# Substitutions in a minibinder against NrdR

The target was the transcriptional repressor NrdR from Corynebacterium kroppenstedtii: MFCPFCHHPQSRVIDSRTVENGFVTRRRRQCTKCHGRFTTVEKSVLLVEKRNGVTEDFSKDKLIRGVRRACQGRNVSDDALKLLAQEVEIDLRAQGGSRVNSNDVGLAVLEPLRKLDEVAYMRFASVYKSFSSMEDFEREITEFKARRSQ

The starting design was an 88-residue minibinder: MKISKKEAIKLLKEEIKKGFDLKKVKEIIRMQDEDNRQILQFAFIQMFTMPEPKNEEFKEYYEKLEKAVLDDDYEEFDKLIYSFFGYD

Backbone model:
């Protein structure tokens, strides 16, 4: 890693911490030439390709904002949303490594959200599941009603 | 027989107020051209899960969504549904 102060190619690690469930390593470094101290971040790549073709980093904060809207009027805590976002990230990385499309992100939310709140699930699922037939539509609503009657 | 989207939305709202009968909901949606059925399926789910939105953000979302559906503004419809729930 080039020193950001003098461009020397060598530095030594003086502190290292793993964060974000092991996906990110934050290191404090010191240049072996100029002795300047700086921080580096190593992360495994997870990119999301949007419908318009633009690629961006996966963001748990962005995911939480959308799911929070689906949970409007429901009794779902911010801590539950954070845990859901962590579960989704783990799932996405296990499926395809470094790159997914935005629809894959939406689909990965569905099962964790169903366990958390069935109404929020229905709101969110209507965007990301293709209800391409009346039979699929009928099945989802029938299952929803059956669960709430238990 | 076929009905307008405006009439279909009105009938779906009436069914929600009654505690909706899925058989009747399906009949109303099938009165639309096939190209419009997915949009009405989506709109029905949004409306029945929050029939009277009390949050101003949701009220604005529902108003814009209904207008986009009635105006055949497919670009605005897509923009609304994907941006509201986070990943577009």
């Amino acid at each position: 890693m080039f020193c950001p102060f003098c461009h020397h190619p060598q530095s030594r690690v003086i502190d290292s911490r793993t964060v974000e469930n092991g996906f990110v390593t934050r290191r404090r470094r010191q240049c072996t030439k100029c002795h300047g101290r700086f921080t580096t971040v190593e992360k495994s790549v997870l990119l999301v390709e949007k419908r318009n073709g633009v690629t961006e980093d996966f963001s748990k904060d962005k995911l939480i904002r959308g799911v929070r809207r689906a949970c409007q009027g429901r009794n779902v805590s911010d801590d539950a949303l954070k845990l859901l976002a962590q579960e989704v990230e783990i799932d996405l990385r296990a499926q395809g490594g470094s790159r997914v499309n935005s629809n894959d992100v939406g689909l990965a939310v569905l099962e964790p959200l169903r366990k958390l709140d069935e109404v929020a699930y229905m709101r969110f699922a209507s965007v990301y599941k293709s209800f391409s037939s009346m039979e699929d539509f009928e099945r989802e609503i029938t299952e929803f009603k059956a669960r709430r009657s238990q | 027989m076929k009905i307008s989207k405006k009439e279909a939305i009105k009938l779906l709202k009436e069914e929600i107020k009654k505690g909706f009968d899925l058989k009747k909901v399906k009949e109303i949606i099938r009165m639309q051209d096939e190209d419009n059925r997915q949009i009405l399926q989506f709109a029905f789910i949004q409306m029945f899960t929050m029939p009277e939105p009390k949050n101003e953000e949701f009220k604005e979302y529902y108003e814009k969504l209904e207008k986009a559906v009635l105006d055949d503004d497919y670009e605005e419809f897509d923009k609304l549904i994907y941006s509201f729930f986070g990943y577009d």

The binder's helices 2 and 3 lay against a largely hydrophobic patch formed by target M134, F137, I141 and F144. Helix 3 also reached target R123 and S126, while helices 4 and 5 met target R69, Q72 and V127. In the binder's tail, Y87 nestled among target V48, F58, L63 and V105.

All structures and binding effects described here were predicted by computer rather than measured in a laboratory. Each variant was built on the reference, the best design up to that point, and compared with it. Residues belong to the binder unless marked as the target's.

## K to W at position 26

The computed result was much weaker binding. In helix 2, K26 had touched target M134 and formed a salt bridge with target E138. Tryptophan lay against target M134 and F137 instead, and neighbouring R30 lost its contact. The large, rigid ring may have fitted poorly between the helices.

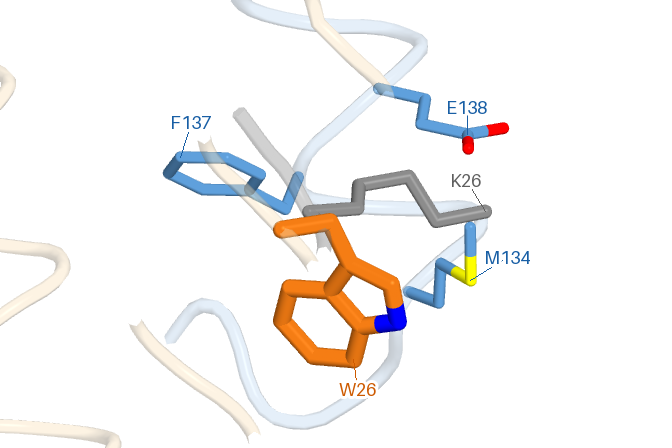
K to W at position 26 beside target M134, F137 and E138, with the old side chain gray, the new one orange and target residues blue. These views use one predicted model apiece and draw its polar contacts as dashes; the description keeps to bonds found in a majority of the models.

## F to L at position 42

Our model suggested that this substitution enhanced recognition of the target. Both residues in this helix 3 position touched target S126, but leucine exchanged target V127 for F131. A smaller, branched hydrophobic side chain apparently suited the space, even though D88 lost a salt bridge with target K50. This variant became the reference.

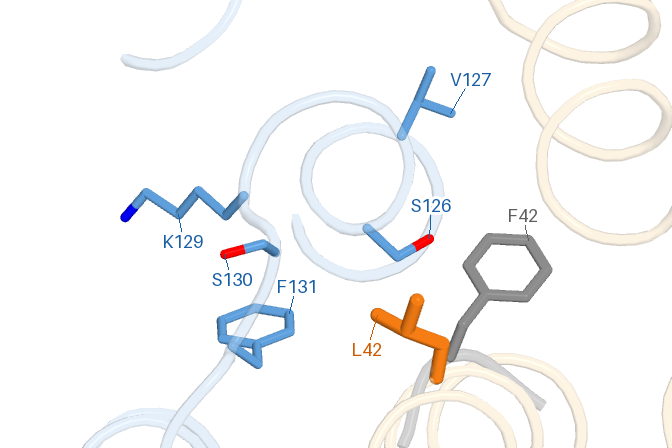
F to L at position 42 near target S126, V127 and F131.

## Q to E at position 38, Q to F at 41, F to Y at 58

This set was predicted to underperform the reference. In helix 3, E38 only grazed the target, while F41 added target M134 to its contact with F137. In helix 4, Y58 kept target Q72 but lost R69. V25, K26 and I29 each lost a contact, suggesting that the new ring at 41 crowded helix 2.

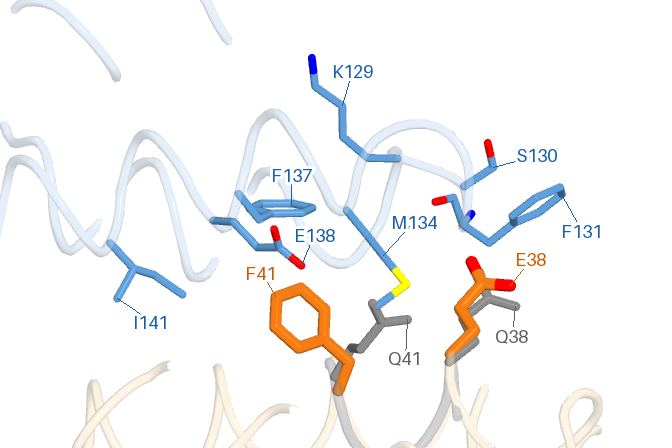
Q to F at position 41 and Q to E at 38 near target F131, M134 and F137.

## Q to E at position 46

Binding was computed to be far weaker. From helix 3, Q46 had hydrogen-bonded to target S126 and the backbone of target R123, and glutamate kept only the first bond. An amide can donate a hydrogen bond to a backbone carbonyl and a carboxylate cannot, which probably explains the cost of so small a change.

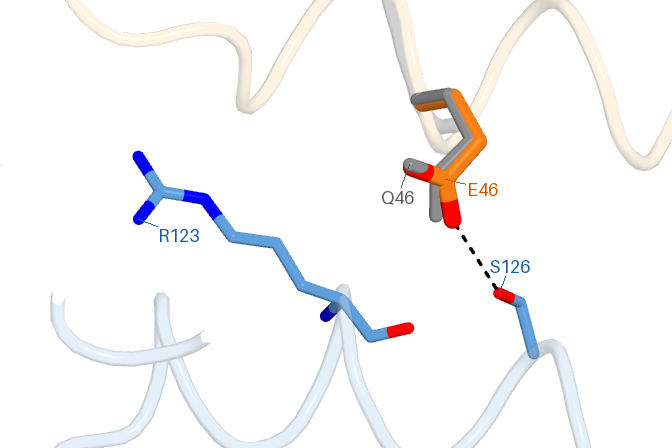
Q to E at position 46 beside target R123 and S126.

## I to F at position 29, F to H at 58, F to L at 85

The model indicated that these substitutions severely hindered recognition. F29 kept isoleucine's partners, and H58 lost target R69. In helix 5, F85 had rested on target R69, A70 and V127, whereas leucine sat elsewhere, near target V105, F124 and Y128. This rearrangement may have been costly, although no substitution was tested alone.

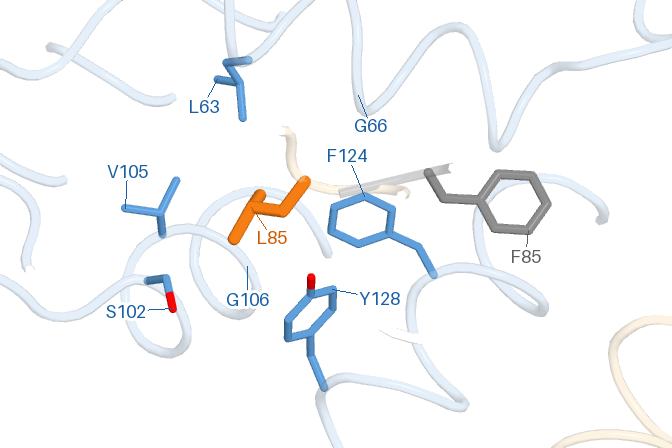
F to L at position 85 near target V105, F124 and Y128, with the old binder overlaid on the new pose.

## L to F at position 42, P to L at 53, S to D at 83

This variant fell far below the reference in the predictions. Phenylalanine again traded target F131 for V127, reversing the earlier favourable change. Loop position 53 made no lasting contact with either residue, and the backbone of D83 gained a hydrogen bond to target R69. The contacts did not explain the size of the loss.

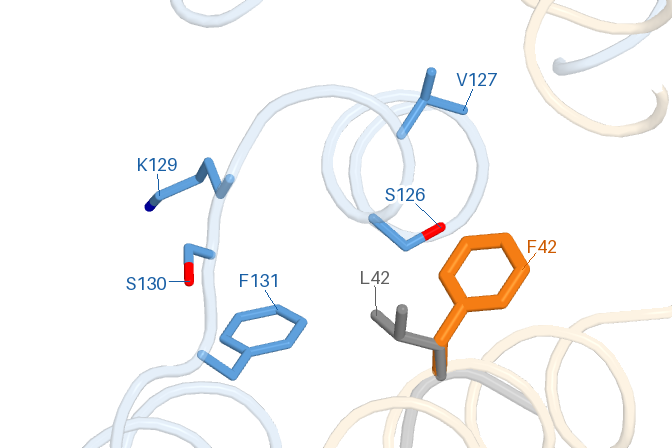
L to F at position 42 near target S126, V127 and F131.

## R to Y at position 30, T to D at 49, E to D at 57

Much weaker binding was computed for this set. Y30 still touched target M134. In helix 3, D49 gained salt bridges with target R74 and R148 but lost threonine's packing against target R123. In helix 4, D57 lost the salt bridge with target R69, presumably being too short. The new charge pairs evidently did not compensate.

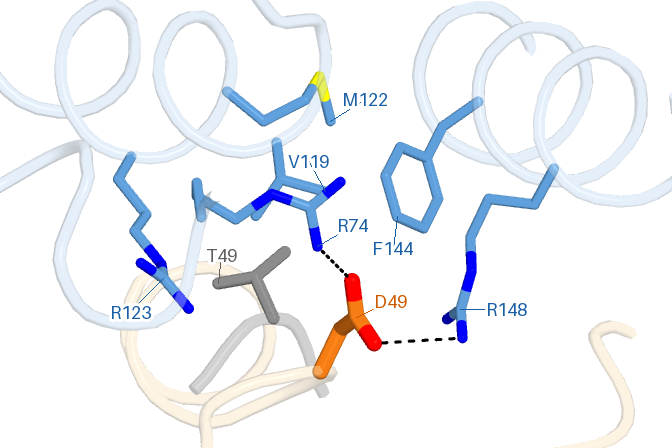
T to D at position 49 among target R74, V119, R123 and R148.

## I to W at position 29, F to Y at 48, F to Q at 58

Our model suggested sharply poorer recognition. W29 kept target M134 and F137, but L22, V25 and K26 each lost a contact, as though its bulk had pushed helix 2 aside. In helix 3, Y48 exchanged target I141 for R148. Q58 hydrogen-bonded to target Q72 but left R69.

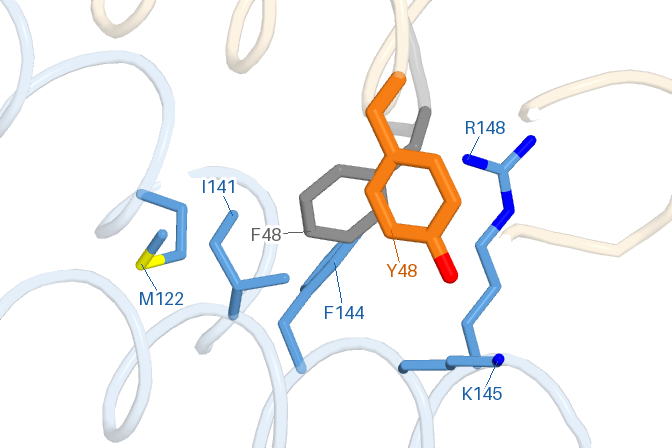
F to Y at position 48 near target I141, F144 and R148.

## Q to E at position 38, K to P at 54, F to Y at 58

This combination was predicted to outperform the reference and replaced it. E38 settled against target S132. Loop residue K54 had made no lasting contact, whereas proline touched target Q72 and may have stiffened the loop. Y58 hydrogen-bonded to the backbone of target R69. The same substitutions at 38 and 58 had fared worse alongside F41, so the accompanying change mattered.

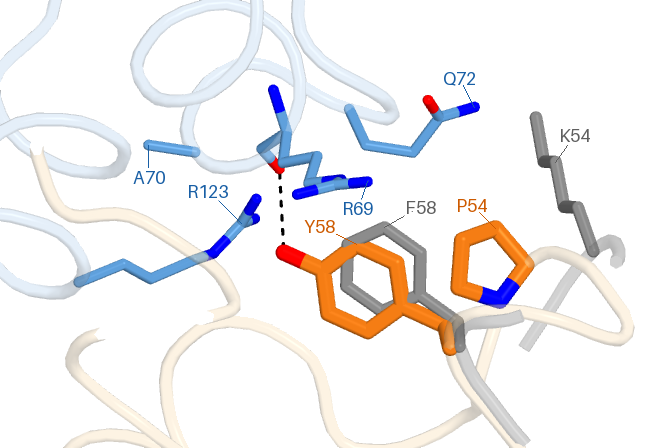
F to Y at position 58 and K to P at 54 near target R69 and Q72.

## L to F at position 42

Made alone on the new reference, this reversal weakened computed binding. The ring again touched target V127 instead of F131, while F44 lost target I141 and F48 lost target M122. This supported the inference that leucine let helix 3 sit more snugly.

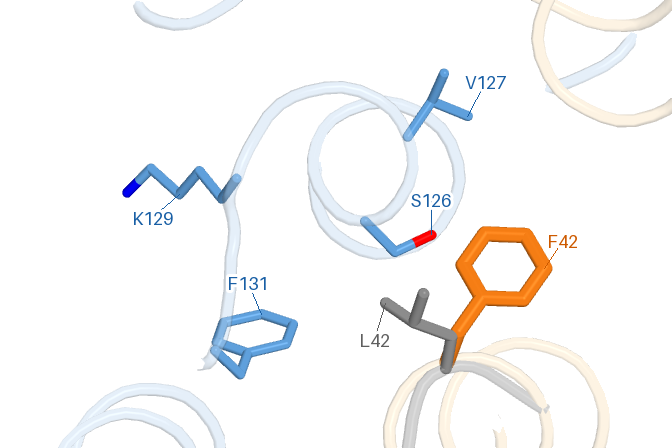
L to F at position 42 beside target S126, V127 and F131.

## F to H at position 84

The model suggested that recognition was essentially unaffected, and the reference was retained. Histidine in this helix 5 position preserved both the packing and the backbone hydrogen bond with target R69. A backbone bond needs no particular side chain, which may explain the tolerance.

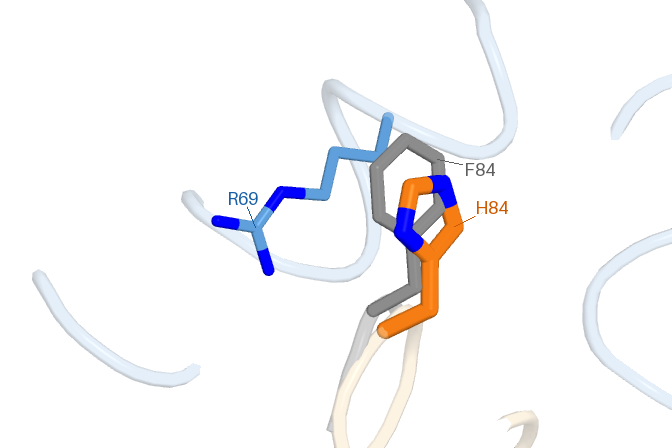
F to H at position 84 beside target R69.

## F to L at position 48, F to E at 84, F to N at 85

This set ranked far below the reference in the predictions. L48 kept target F144 but lost M122 and I141, and E84 left target R69. N85 gave up phenylalanine's broad packing for hydrogen bonds to target S102 and Y128. Making two adjacent hydrophobic residues polar probably unseated the end of helix 5.

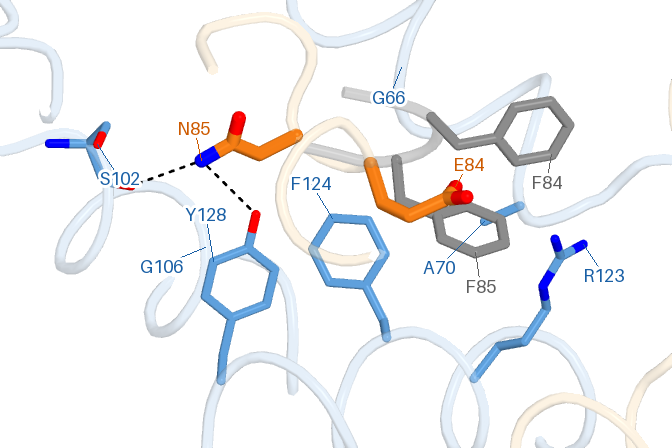
F to N at position 85 and F to E at 84 near target S102, F124 and Y128, with the old binder overlaid on the new pose.

## L to V at position 22, E to T at 38, N to V at 55

Computed binding was much weaker. In helix 2, the shorter V22 kept target I141 but exchanged E138 for T142. T38 lost target S132. V55 packed against target Q72, while M50 lost its contact there. Reduced reach at 22 and 38 may have contributed.

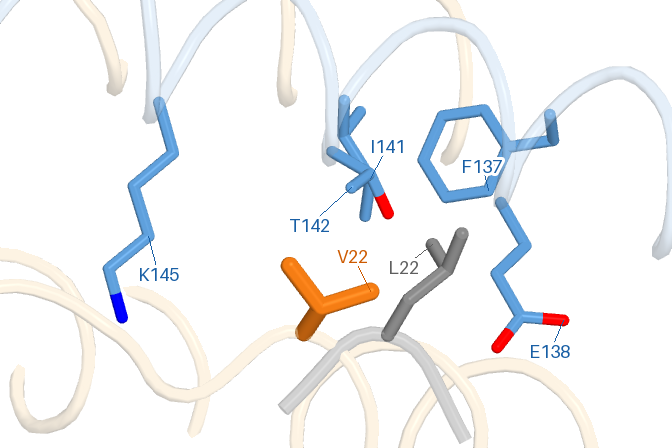
L to V at position 22 near target E138, I141 and T142.

## F to L at position 48, E to M at 57, F to L at 84

Our model suggested little change in recognition, so the reference stayed. L48 again kept only target F144. M57 replaced the salt bridge to target R69 with packing, and L84 preserved both contacts with that arginine. Neither the rings nor the salt bridge appeared essential here, and the earlier loss involving L48 more likely arose at 84 or 85.

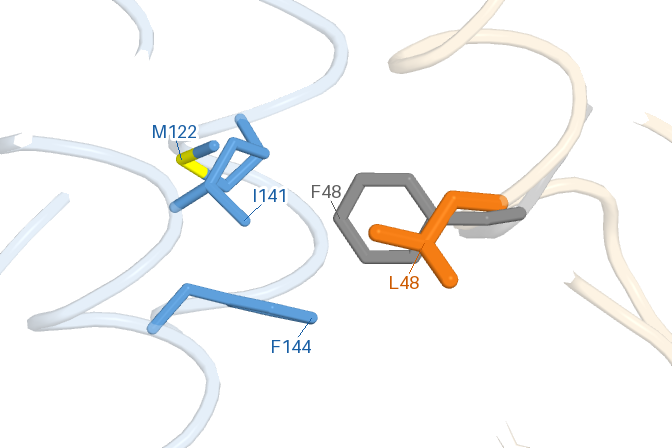
F to L at position 48 near target M122, I141 and F144.

## Q to Y at position 46, I to K at 81, Y to Q at 87

This variant was predicted to underperform badly. Y46 lost the bond to the backbone of target R123, and K81 in helix 5 gave up nearly all of isoleucine's packing against target S126 and V127. Q87 abandoned the hydrophobic pocket that tyrosine had filled. The binder shifted and F20 lost its contacts, plausibly because several anchors were removed together.

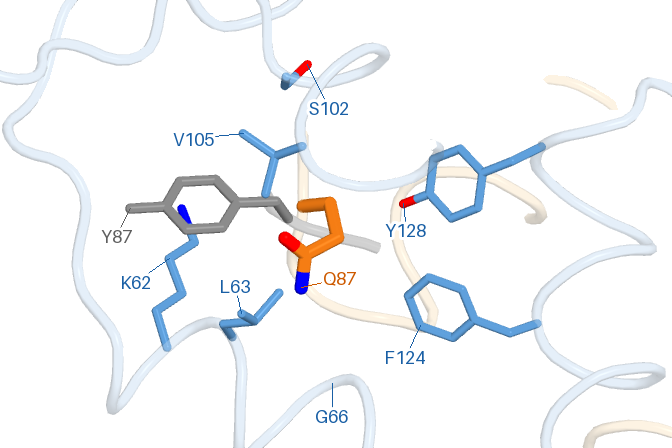
Y to Q at position 87 near target L63, S102, V105 and Y128.

## P to S at position 54, Y to I at 58, F to Y at 85

The calculations gave far weaker binding. S54 hydrogen-bonded to target Q72, while I58 lost the bond to the backbone of target R69. Y85 kept most of phenylalanine's partners but exchanged target R69 for R123. A looser loop or a poorly accommodated hydroxyl could have been responsible, but the contacts did not settle it.

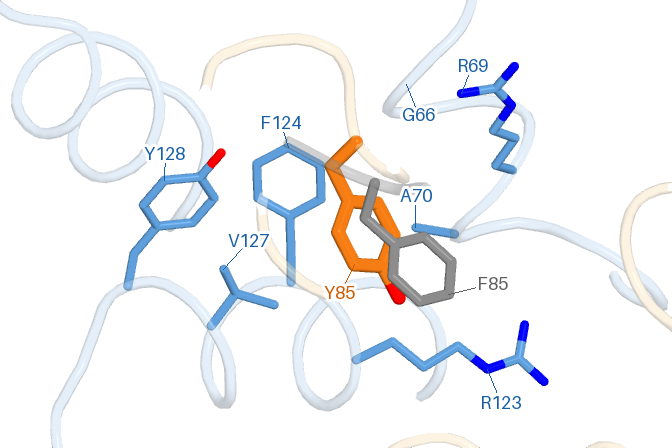
F to Y at position 85 among target R69, A70, R123, F124 and V127.

## K to L at position 26, Y to L at 62, K to N at 79

The model suggested enhanced recognition, and this variant became the reference. L26 gave up the salt bridge but packed against target M134, F137 and E138. Position 62 stayed out of contact, and N79 in helix 5 gained a hydrogen bond to target R51. The credit could not be divided, but because leucine also lacked the salt bridge, tryptophan's earlier loss more likely reflected its bulk.

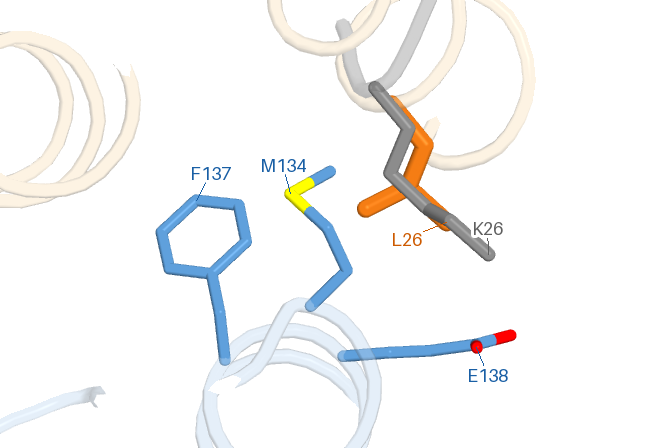
K to L at position 26 beside target M134, F137 and E138.

## F to A at position 20, E to M at 38, Y to H at 87

This set was predicted to fall short of the reference. In its loop, A20 kept the backbone bond to target K145 but lost the packing against target I141 and K145. M38 could not keep glutamate's hydrogen bond to target S130. H87 moved from tyrosine's pocket to target F124 and Y128. Lost hydrophobic contact at both ends of the interface probably contributed.

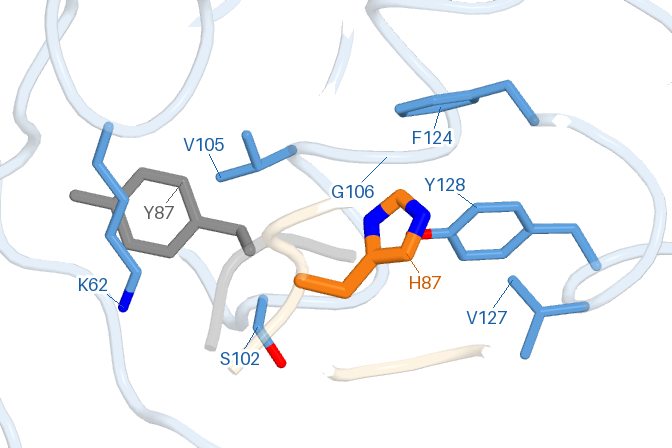
Y to H at position 87 near target V105, F124 and Y128.

## R to Y at position 30, R to I at 37, M to Y at 50

Binding was computed to be much weaker. Y30 kept target M134, while I37 in helix 3 left it for target F131 and S132. Loop residue M50 had lain against target Q72 and R123, but tyrosine found no lasting contact, perhaps lacking methionine's flexibility. Q41, L42 and I45 also lost contacts.

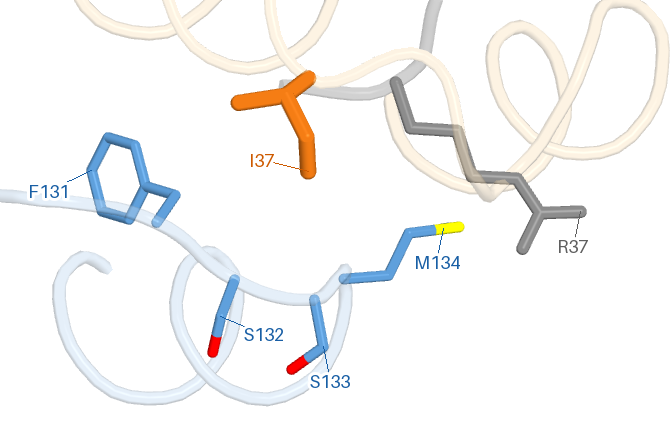
R to I at position 37 near target F131, S132 and M134.

## The final design

The best design carried L26, E38, L42, P54, Y58, L62 and N79. It was predicted to bind far better than the starting design, with a confidently modelled interface.

Its sequence was: MKISKKEAIKLLKEEIKKGFDLKKVLEIIRMQDEDNREILQLAFIQMFTMPEPPNEEYKEYLEKLEKAVLDDDYEEFDNLIYSFFGYD

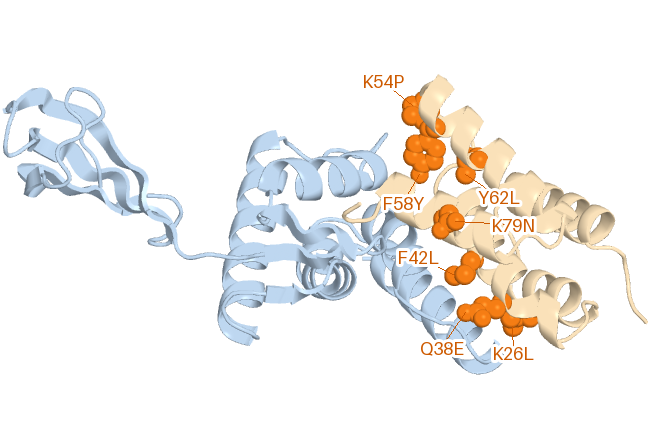
The final complex, with the target pale blue, the binder pale orange and the side chains that differ from the start as orange spheres.

## What the predictions favoured

Against target M134, F137 and I141, the predictions favoured medium-sized hydrophobic residues, as at 22, 26 and 29, flanked by F20. Variants that added rings at 26, 29 or 41 all fared worse. The clearest evidence came from single substitutions in helix 3, where leucine beat phenylalanine at 42 and the hydrogen-bond donor glutamine far outdid glutamate at 46.

Near target R69 and Q72, the favoured combination was a flexible M50, P54 and Y58. Every variant that replaced F85 or Y87 ranked lower, suggesting that these aromatic anchors should be kept, although each was changed only alongside other residues. Position 84 was more forgiving, as were 48 and 57 in one combination.

Overall, the predictions favoured side chains that fitted without displacing their neighbours. They argued against extra bulk along helix 2, and against giving up established packing at 49, 85 or 87 for new polar contacts.